The target, a Phage-Barnase-EndoU-ColicinE5/D-RelE like nuclease 3 domain-containing protein: MGSGYNGYMHTKGANERFKPKKLMNELRNSGVKYTEKDVVLVTKNYNGKLLWLEKGNELSGLEHIEMRHRNDFDANTNIQDLLMKILASKPLKHFSRKKGKELADIYLYKVNSKLYLVAYGDNGYIVSFYPYGEGGNYV

The starting binder, a nanobody: QVQLQESGGGLVQAGGSLRLSCAASGNISLDPNVGWYRQAPGKEREFVAAIFLFDETYYADSVKGRFTISRDNAKNTVYLQMNSLKPEDTAVYYCASAFRGYWGQGTQVTVSS

Folding the sequences together gives this model.
């Protein structure tokens, strides 16, 4: 459960910001496979594409980001807030990885003079997120 | 839609080696992140190893130095090379992808003393 990440389970404001009812309804009606109790962010990117982040595990989601990339972010950074802001901007570059369904592509963003990578799939599932080119580790 | 198929399990003596394979059916790449989990009878499923974008790897402490995960993108297959096997490694091994809900049926690994 989240605090920024954890605090969202126990704060009304966090639910309204990270899991607005309208977008959660869109996710429920989308037909994608997801675990509702594990959703920690649902948002739309600059194109209006519905994206979502789950608590995840070692391979994807918030736990993956924390495990692999927490030290690449400032200690005070709320990953969900920053990710929502980043995804609302137009990506600088889109790296298509492979043809086919469920392929996760990499998106490069520049926001406030910093570079970020987000990996998400065609279905909108967010795999990973981290600052890029600041000496951080990868995915 | 994506179905993962593990293979390569079997019975092996302690100190021996096995190589597990994970292939995806359909038109789905095993990119970006793929991993192995295992579950012994009566125990919770536990993480074993992962391979991430750019082929970076990550291992559970209990297998580090003994197991090696690798990927062959041409064959769309991920491998787990398991060396120096111990009876504690006995479990059903599952391949999993980064996308939620995609797990294989598992392959049994049994390490006898």
């Amino acid at each position: 459960m989240g605090s920024g990440y954890n605090g969202y389970m126990h704060t009304k404001g966090a639910n309204e910001r990270f899991k607005p009812k309208k977008l959660m309804n869109e996710l429920r009606n989308s037909g994608v496979k997801y675990t509702e109790k594990d959703v920690v962010l649902v948002t739309k990117n600059y194109n209006g594409k519905l994206l979502w982040l789950e608590k995840g595990n070692e391979l994807s989601g918030l736990e993956h980001i924390e495990m692999r990339h927490r030290n690449d972010f400032d200690a005070n950074t709320n990953i969900q807030d920053l990710l929502m802001k980043i995804l609302a901007s137009k990506p600088l570059k889109h790296f298509s990885r492979k043809k086919g369904k469920e392929l996760a592509d990499i998106y490069l963003y520049k926001v406030n003079s910093k570079l970020y990578l987000v990996a998400y799939g065609d279905n909108g599932y967010i795999v990973s997120f981290y600052p890029y080119g600041e000496g951080g580790n990868y995915v | 839609q994506v179905q993962l198929q593990e293979s390569g399990g079997g019975l092996v003596q302690a100190g021996g080696s096995l190589r597990l394979s994970c292939a995806a059916s359909g038109n789905i790449s095993l990119d970006p992140n793929v991993g192995w989990y295992r579950q012994a009878p009566g125990k919770e499923r536990e993480f074993v190893a992962a391979i991430f974008l750019f082929d970076e790897t990550y291992y559970a402490d209990s297998v580090k130095g003994r197991f090696t995960i690798s990927r062959d993108n041409a064959k769309n297959t991920v491998y787990l090379q398991m060396n120096s096997l111990k009876p504690e490694d006995t479990a059903v091994y599952y391949c999993a992808s980064a996308f939620r809900g995609y797990w294989g049926q598992g392959t049994q690994v049994t390490v006898s003393s």

The site on the target combines nonpolar residues (Leu59, Ala104, Ile106, Val127, Val139) with charged ones (Glu54, Glu58, Arg97) and a helix bearing His64, Met67 and Arg68. The nanobody meets it with all three binding loops, CDR1 to CDR3, and part of its framework. Numbering runs sequentially along each chain, and every swap is in the binder.

All structures and binding effects here are computed, and only experiments could confirm them. Each candidate is built on the working design, the best so far, and compared with it.

## Positions 99 and 100

In CDR3, Phe99 rests against target residues including Leu103 and Tyr125, while Arg100 forms a salt bridge with target Glu54. Any benefit from phenylalanine 99 to histidine with arginine 100 to glutamine?

Prediction: no benefit, no harm, so the starting design stays. The salt bridge disappears, but His99 hydrogen-bonds to target Asn123, which may compensate.

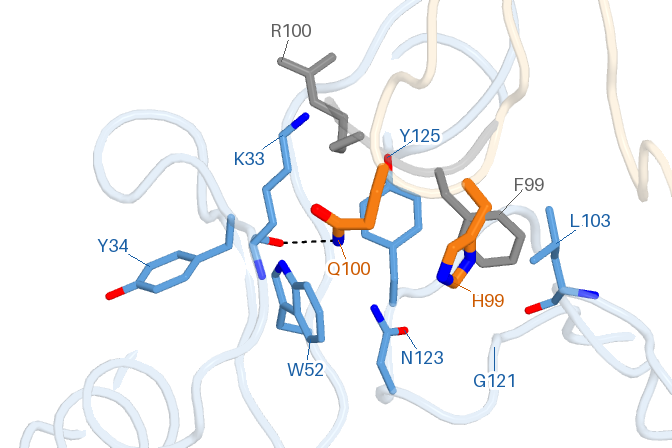
His99 and Gln100 near target Leu103 and Asn123, with old side chains gray, new ones orange and target residues blue. These views use one predicted model apiece and draw its polar contacts as dashes; a bond that most other predictions lack is treated as absent in the text.

## Positions 29 and 54

Ser29 only grazes the target, whereas Phe54 lies against its Ile106 and Tyr138. What should we expect from serine 29 to aspartate with phenylalanine 54 to isoleucine?

Prediction: diminished binding. Ile54 finds no steady partner, and binder Asp31 loses its salt bridge to target Arg97. Isoleucine may lack the ring's reach, though either swap could be responsible.

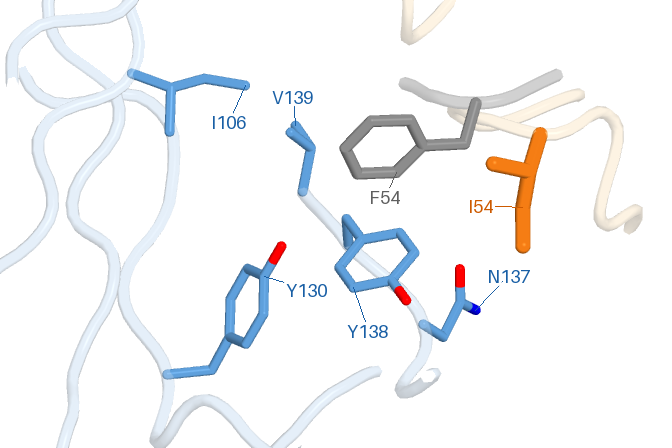
Phenylalanine 54 to isoleucine, beside target Ile106 and Tyr138.

## Positions 28 and 31

In CDR1, Ile28 touches target Lys101 and Glu102, and Asp31 pairs with target Arg97 and Lys98. Does isoleucine 28 to valine with aspartate 31 to glutamate make a poorer binder?

Prediction: no, an equivalent one, which is not kept. Glu31 preserves the bridge to Arg97. Val28 loses steady contact, suggesting that this position contributes little.

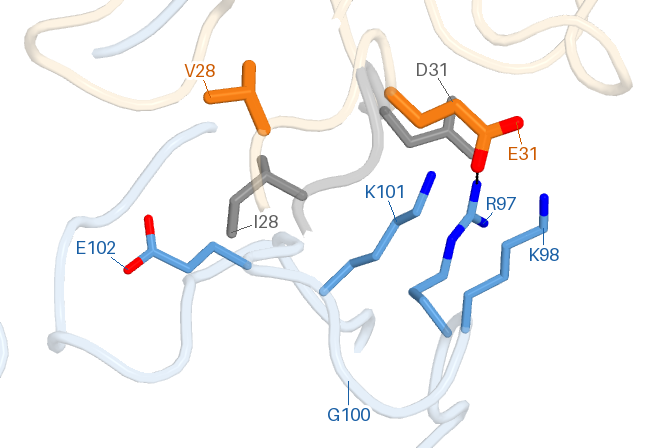
The Val28 and Glu31 swaps, with target Arg97, Lys101 and Glu102.

## Positions 56 and 100

Glu56 forms a salt bridge with target Arg68, as Arg100 does with target Glu54. Any gain from glutamate 56 to aspartate with arginine 100 to lysine?

Prediction: yes, a benefit, and both swaps enter the working design. Both bridges survive, while Lys100 adds contact with target Lys33 and a hydrogen bond to target Thr35. The same charges seem to fit better in these shapes, though neither swap is tested alone.

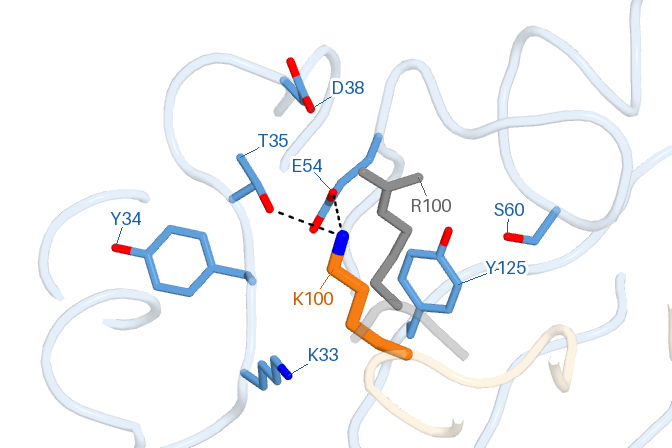
Arginine 100 to lysine, among target Lys33, Thr35 and Glu54.

## Positions 54, 55, 58 and 99

Phe54 now just brushes target Tyr130, and Asp55 has no steady partner. Tyr58 touches target Met67, and Phe99 meets target Gly121 and Val127. What is the expected effect of phenylalanine 54 to tyrosine, aspartate 55 to glycine, tyrosine 58 to lysine and phenylalanine 99 to leucine?

Prediction: enhanced binding, and all four carry forward. Tyr54 settles against target Asn137 and Tyr138, Lys58 retains Met67, and Leu99 meets target Leu103. Glycine's flexibility may help CDR2 place the tyrosine, but the credit belongs to the set.

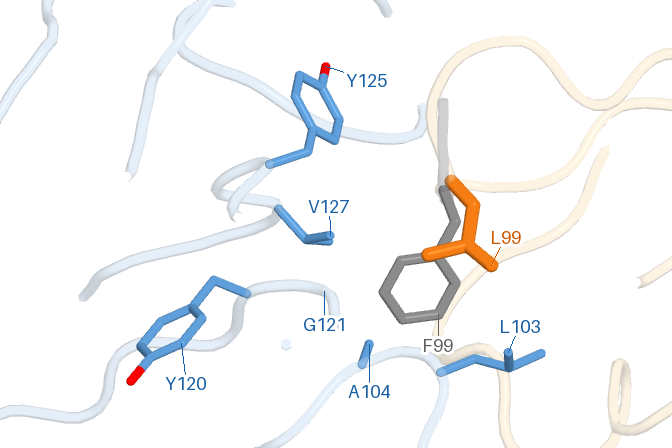
Phenylalanine 99 to leucine, near target Leu103, Gly121 and Val127.

## Positions 32, 52, 99 and 100

Pro32 touches target Ala104 and Val139, and Phe52 target His64 and Arg68. Leu99 and Lys100 hold target Leu103 and Glu54. Is the binder poorer with proline 32 to isoleucine, phenylalanine 52 to isoleucine, leucine 99 to alanine and lysine 100 to serine?

Prediction: yes, far poorer. No reliable bound arrangement emerges, so contacts cannot explain it. Disturbing all three loops may remove too much support.

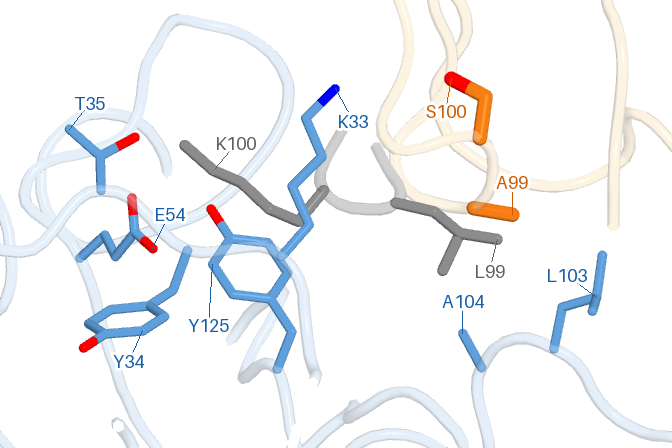
Ala99 and Ser100 laid onto the earlier pose, near target Leu103 and Glu54.

## Positions 29, 52, 53 and 54

Ser29 has no steady contact. Phe52 leans on the target helix, Leu53 on target Arg97 and Val139, and Tyr54 on target Asn137 and Tyr138. Any benefit from serine 29 to isoleucine, phenylalanine 52 to alanine, leucine 53 to serine and tyrosine 54 to alanine?

Prediction: none, they are a large liability. Only Ala52 even grazes the target, at Arg68. CDR2 probably needs bulk to reach this surface.

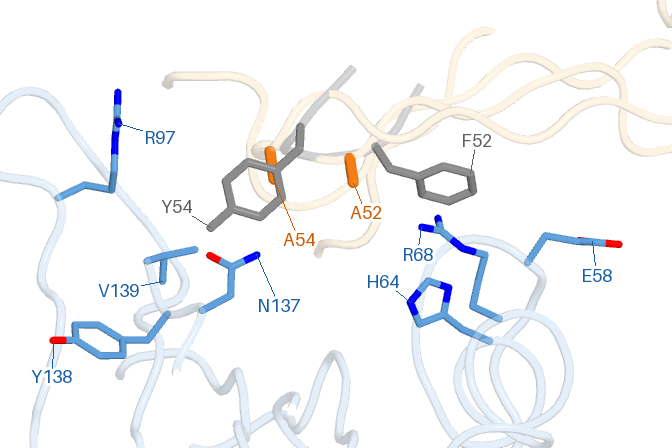
The Ala52 and Ala54 swaps, with target His64, Arg68 and Tyr138.

## Positions 32 and 98

Pro32 sits against target Ala104 and Val139. Ala98 touches target Leu59, and its backbone hydrogen-bonds to target Ser60. What should proline 32 to phenylalanine with alanine 98 to proline do?

Prediction: greatly diminish binding, leaving no dependable pose. Proline restricts the backbone and lacks an amide hydrogen, so it could disrupt the Ser60 bond, but this pair alone cannot assign blame.

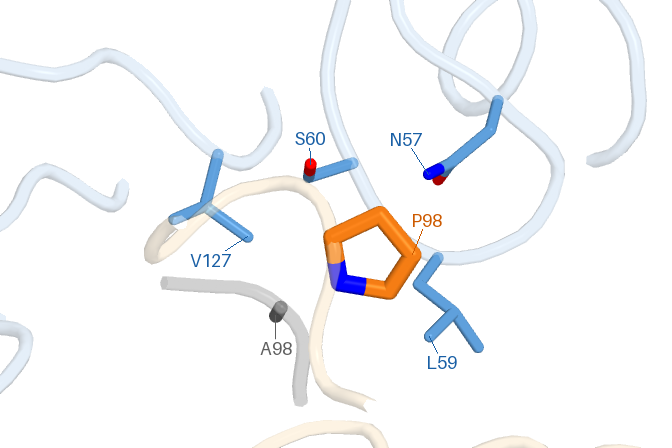
Alanine 98 to proline, overlaid on the earlier pose beside target Leu59 and Ser60.

## Positions 27 and 96

Asn27 lightly touches target Lys101, and Ala96 skims target Leu59. Does asparagine 27 to tyrosine with alanine 96 to tryptophan give a poorer binder?

Prediction: yes, much poorer. Tyr27 gains target Lys99 and Leu103, and Trp96 gains target Asn57, Leu59 and Ser60. However, binder Ala98 loses its Ser60 bond and binder Lys58 leaves target Met67. The added bulk may displace more useful contacts.

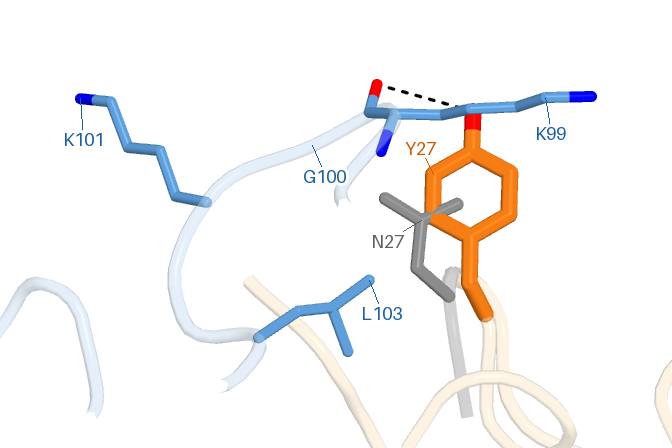
Asparagine 27 to tyrosine, near target Lys99, Lys101 and Leu103.

## Positions 97 and 99

Ser97 scarcely reaches target Leu59, while Leu99 rests on target Leu103. Any advantage in serine 97 to methionine with leucine 99 to threonine?

Prediction: none, and the cost is large. The binder cannot be placed with confidence, leaving the cause open. Methionine might crowd the loop, or threonine might suit its nonpolar neighbor less well.

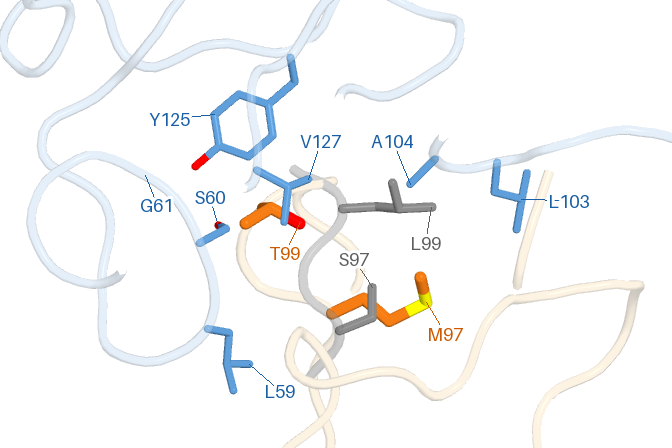
Met97 and Thr99 superimposed on the earlier pose, with target Leu59 and Leu103.

## Positions 53, 54, 58 and 98

These binder positions touch, respectively, target Val139, Tyr138, Met67 and Leu59, among others. What do we expect of leucine 53 to tryptophan, tyrosine 54 to glutamine, lysine 58 to methionine and alanine 98 to histidine?

Prediction: sharply diminished binding. Trp53 reaches target Ile106, Met58 adds target Glu58, and His98 meets target Val127. Yet Gln54 has no steady partner and binder Lys100 slips off target Tyr125, losses that may outweigh the gains.

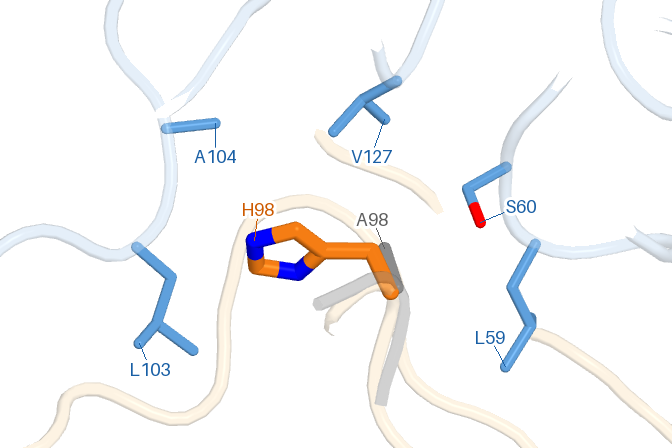
Alanine 98 to histidine, beside target Leu59, Ser60 and Val127.

## Positions 52, 54, 97 and 100

Phe52 and Tyr54 lie against target His64 and Tyr138, Ser97 grazes target Leu59, and Lys100 bonds to target Thr35 and Glu54. Is binding poorer after phenylalanine 52 to isoleucine, tyrosine 54 to proline, serine 97 to threonine and lysine 100 to leucine?

Prediction: yes, far poorer, with no trustworthy pose to inspect. Removing two rings and a charge together is a plausible cause.

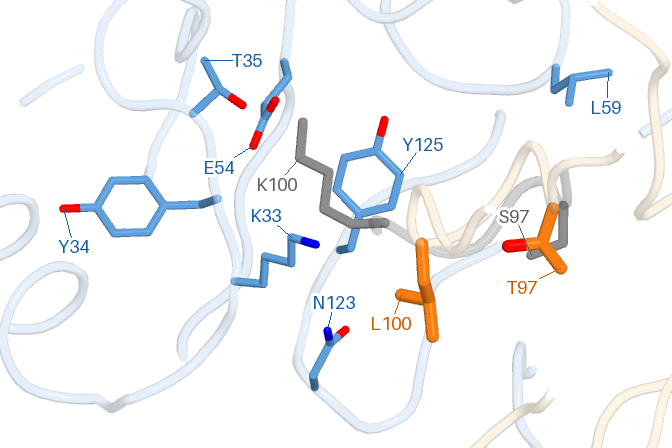
Thr97 and Leu100 laid onto the earlier pose, near target Thr35, Glu54 and Leu59.

## Positions 28 and 33

Ile28 currently lacks a steady partner, but Asn33 nestles against target Leu59 and hydrogen-bonds to its backbone. Any benefit from isoleucine 28 to leucine with asparagine 33 to arginine?

Prediction: none, the pair is a major liability and yields no convincing complex. Long, charged arginine may be unable to reproduce asparagine's close backbone bond.

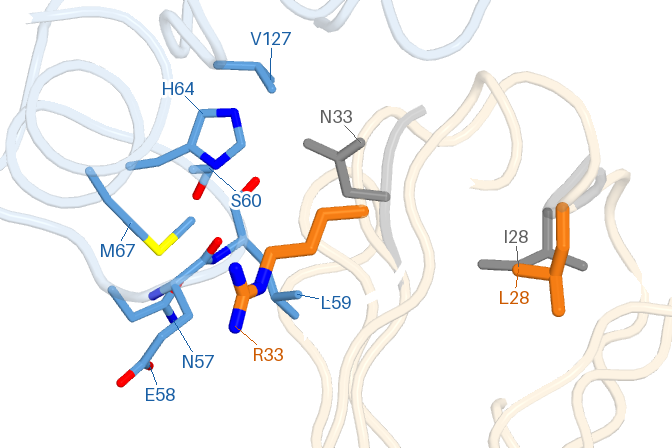
Leu28 and Arg33 overlaid on the earlier pose, with target Glu58 and Leu59.

## Positions 54 and 56

Tyr54 covers target Asn137 and Tyr138, and Asp56 pairs with target Arg68. How should tyrosine 54 to leucine with aspartate 56 to tyrosine affect binding?

Prediction: it weakens. Leu54 keeps only Asn137, while Tyr56 picks up Tyr138 but gives up the salt bridge. The new packing apparently cannot repay those losses.

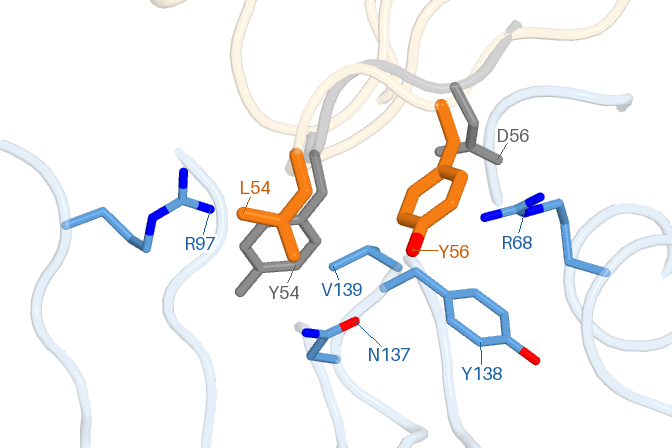
The Leu54 and Tyr56 swaps, with target Arg68, Asn137 and Tyr138.

## Positions 52 and 54

Phe52 rests on target His64 and Arg68, and Tyr54 on target Asn137 and Tyr138. Does phenylalanine 52 to isoleucine with tyrosine 54 to phenylalanine make a poorer binder?

Prediction: yes, by a wide margin. Ile52 keeps the same partners, while Phe54 shifts to target Ile106 and Leu117, and binder Leu53 leaves target Val139. A flat ring may suit histidine and arginine better than a branched chain does, or tyrosine's hydroxyl may help orient the loop.

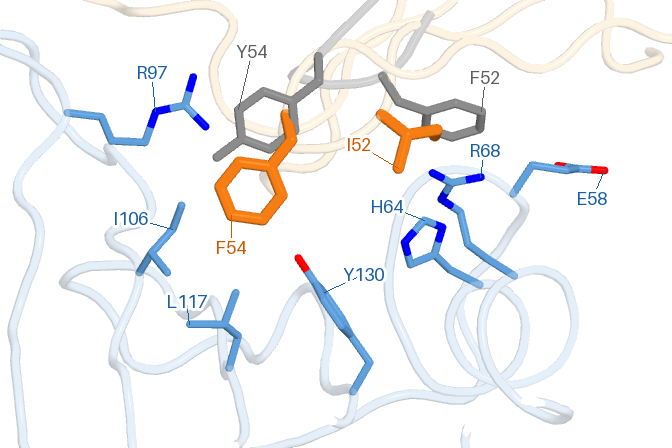
The Ile52 and Phe54 swaps, with target His64, Arg68, Ile106 and Leu117.

## Positions 28 and 98

Ile28 makes no lasting contact, and Ala98 fits against target Leu59 and Ser60. Any gain from isoleucine 28 to leucine with alanine 98 to leucine?

Prediction: none, they do substantial harm. Crowding at 98 is plausible, but there is no reliable pose to show it, and Leu28 cannot be cleared of blame.

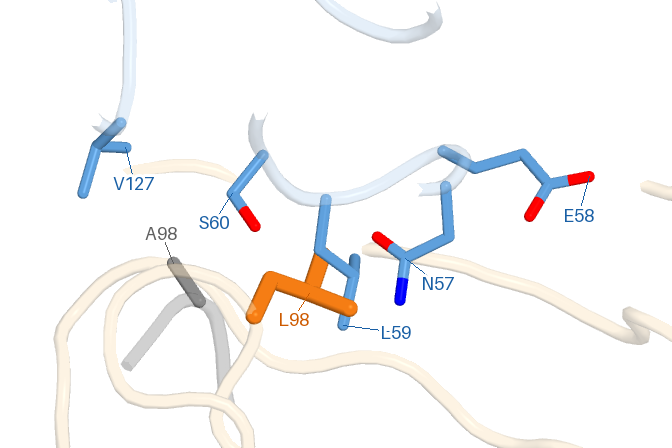
Alanine 98 to leucine, placed on the earlier pose near target Leu59 and Ser60.

## Positions 98 and 101

Ala98 adjoins target Leu59 and Ser60, while Gly101 brushes target Lys33. What is expected from alanine 98 to methionine with glycine 101 to tryptophan?

Prediction: diminished binding. Met98 keeps the Ser60 bond and reaches target Ala104 and Val127, and Trp101 lies on Lys33. But binder Pro32 loses Ala104 and binder Leu53 loses target Val139, suggesting that the larger residues unsettle the other loops.

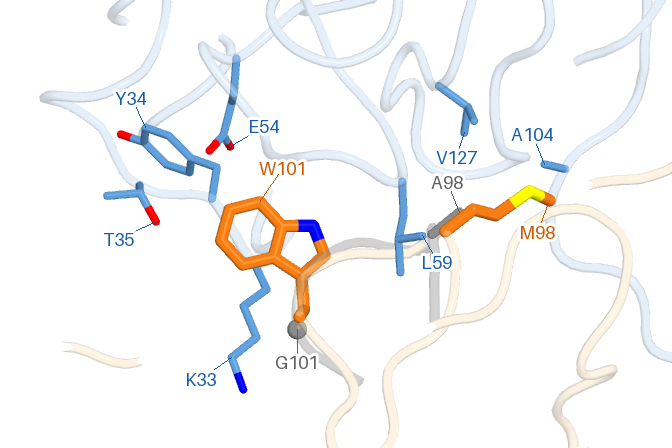
The Met98 and Trp101 swaps, with target Lys33, Ala104 and Val127.

## Positions 32 and 53

Pro32 touches target Ala104 and Val139, and Leu53 touches target Arg97 and Val139. Is the binder poorer with proline 32 to phenylalanine and leucine 53 to arginine?

Prediction: no, it is better, and both swaps are kept. Phe32 spreads across target Ala104, Ile106, Ala119, Val127 and Val139. Arg53 retains Val139 but sits near the like charge of Arg97. Covering the nonpolar patch probably outweighs any repulsion, although neither swap is isolated. This also points to Pro98 as the likelier problem when Phe32 appeared earlier.

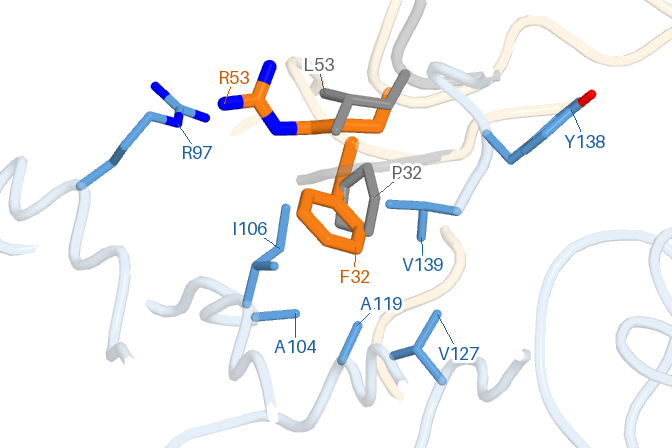
The Phe32 and Arg53 swaps, with target Arg97, Ile106, Val127 and Val139.

## What does this target want?

That candidate is the overall best, with a confidently modelled interface and far better predicted binding than the start: QVQLQESGGGLVQAGGSLRLSCAASGNISLDFNVGWYRQAPGKEREFVAAIFRYGDTKYADSVKGRFTISRDNAKNTVYLQMNSLKPEDTAVYYCASALKGYWGQGTQVTVSS

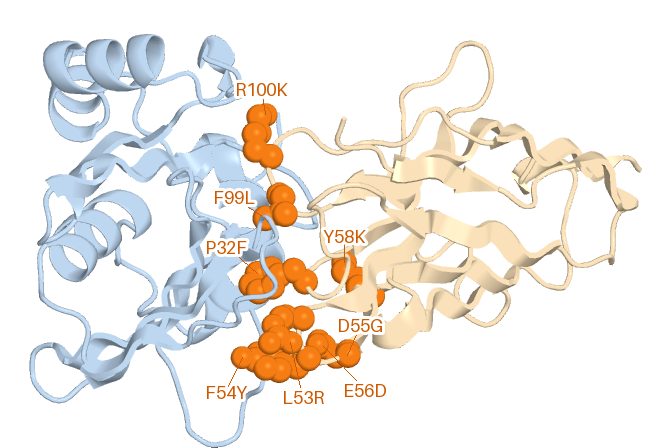
The final complex, with the target pale blue, the binder pale orange and side chains changed from the start as orange spheres.

The predictions favor a binder with phenylalanine at 32 on the nonpolar patch, phenylalanine at 52 against the helix, and tyrosine at 54 beside target Asn137 and Tyr138. They favor aspartate at 56 and lysine at 100 opposite target Arg68 and Glu54, with leucine at 99 on target Leu103. The best design also preserves binder Asp31 against target Arg97, binder Asn33 against the target's Leu59 backbone, and framework Tyr37 and Phe47 against target Glu58.

They disfavor stripping the rings from CDR2, placing arginine at 33, and enlarging positions 96 to 98, where small residues appear to suit target Leu59 and Ser60. Because the swaps always come in groups, each preference remains an inference.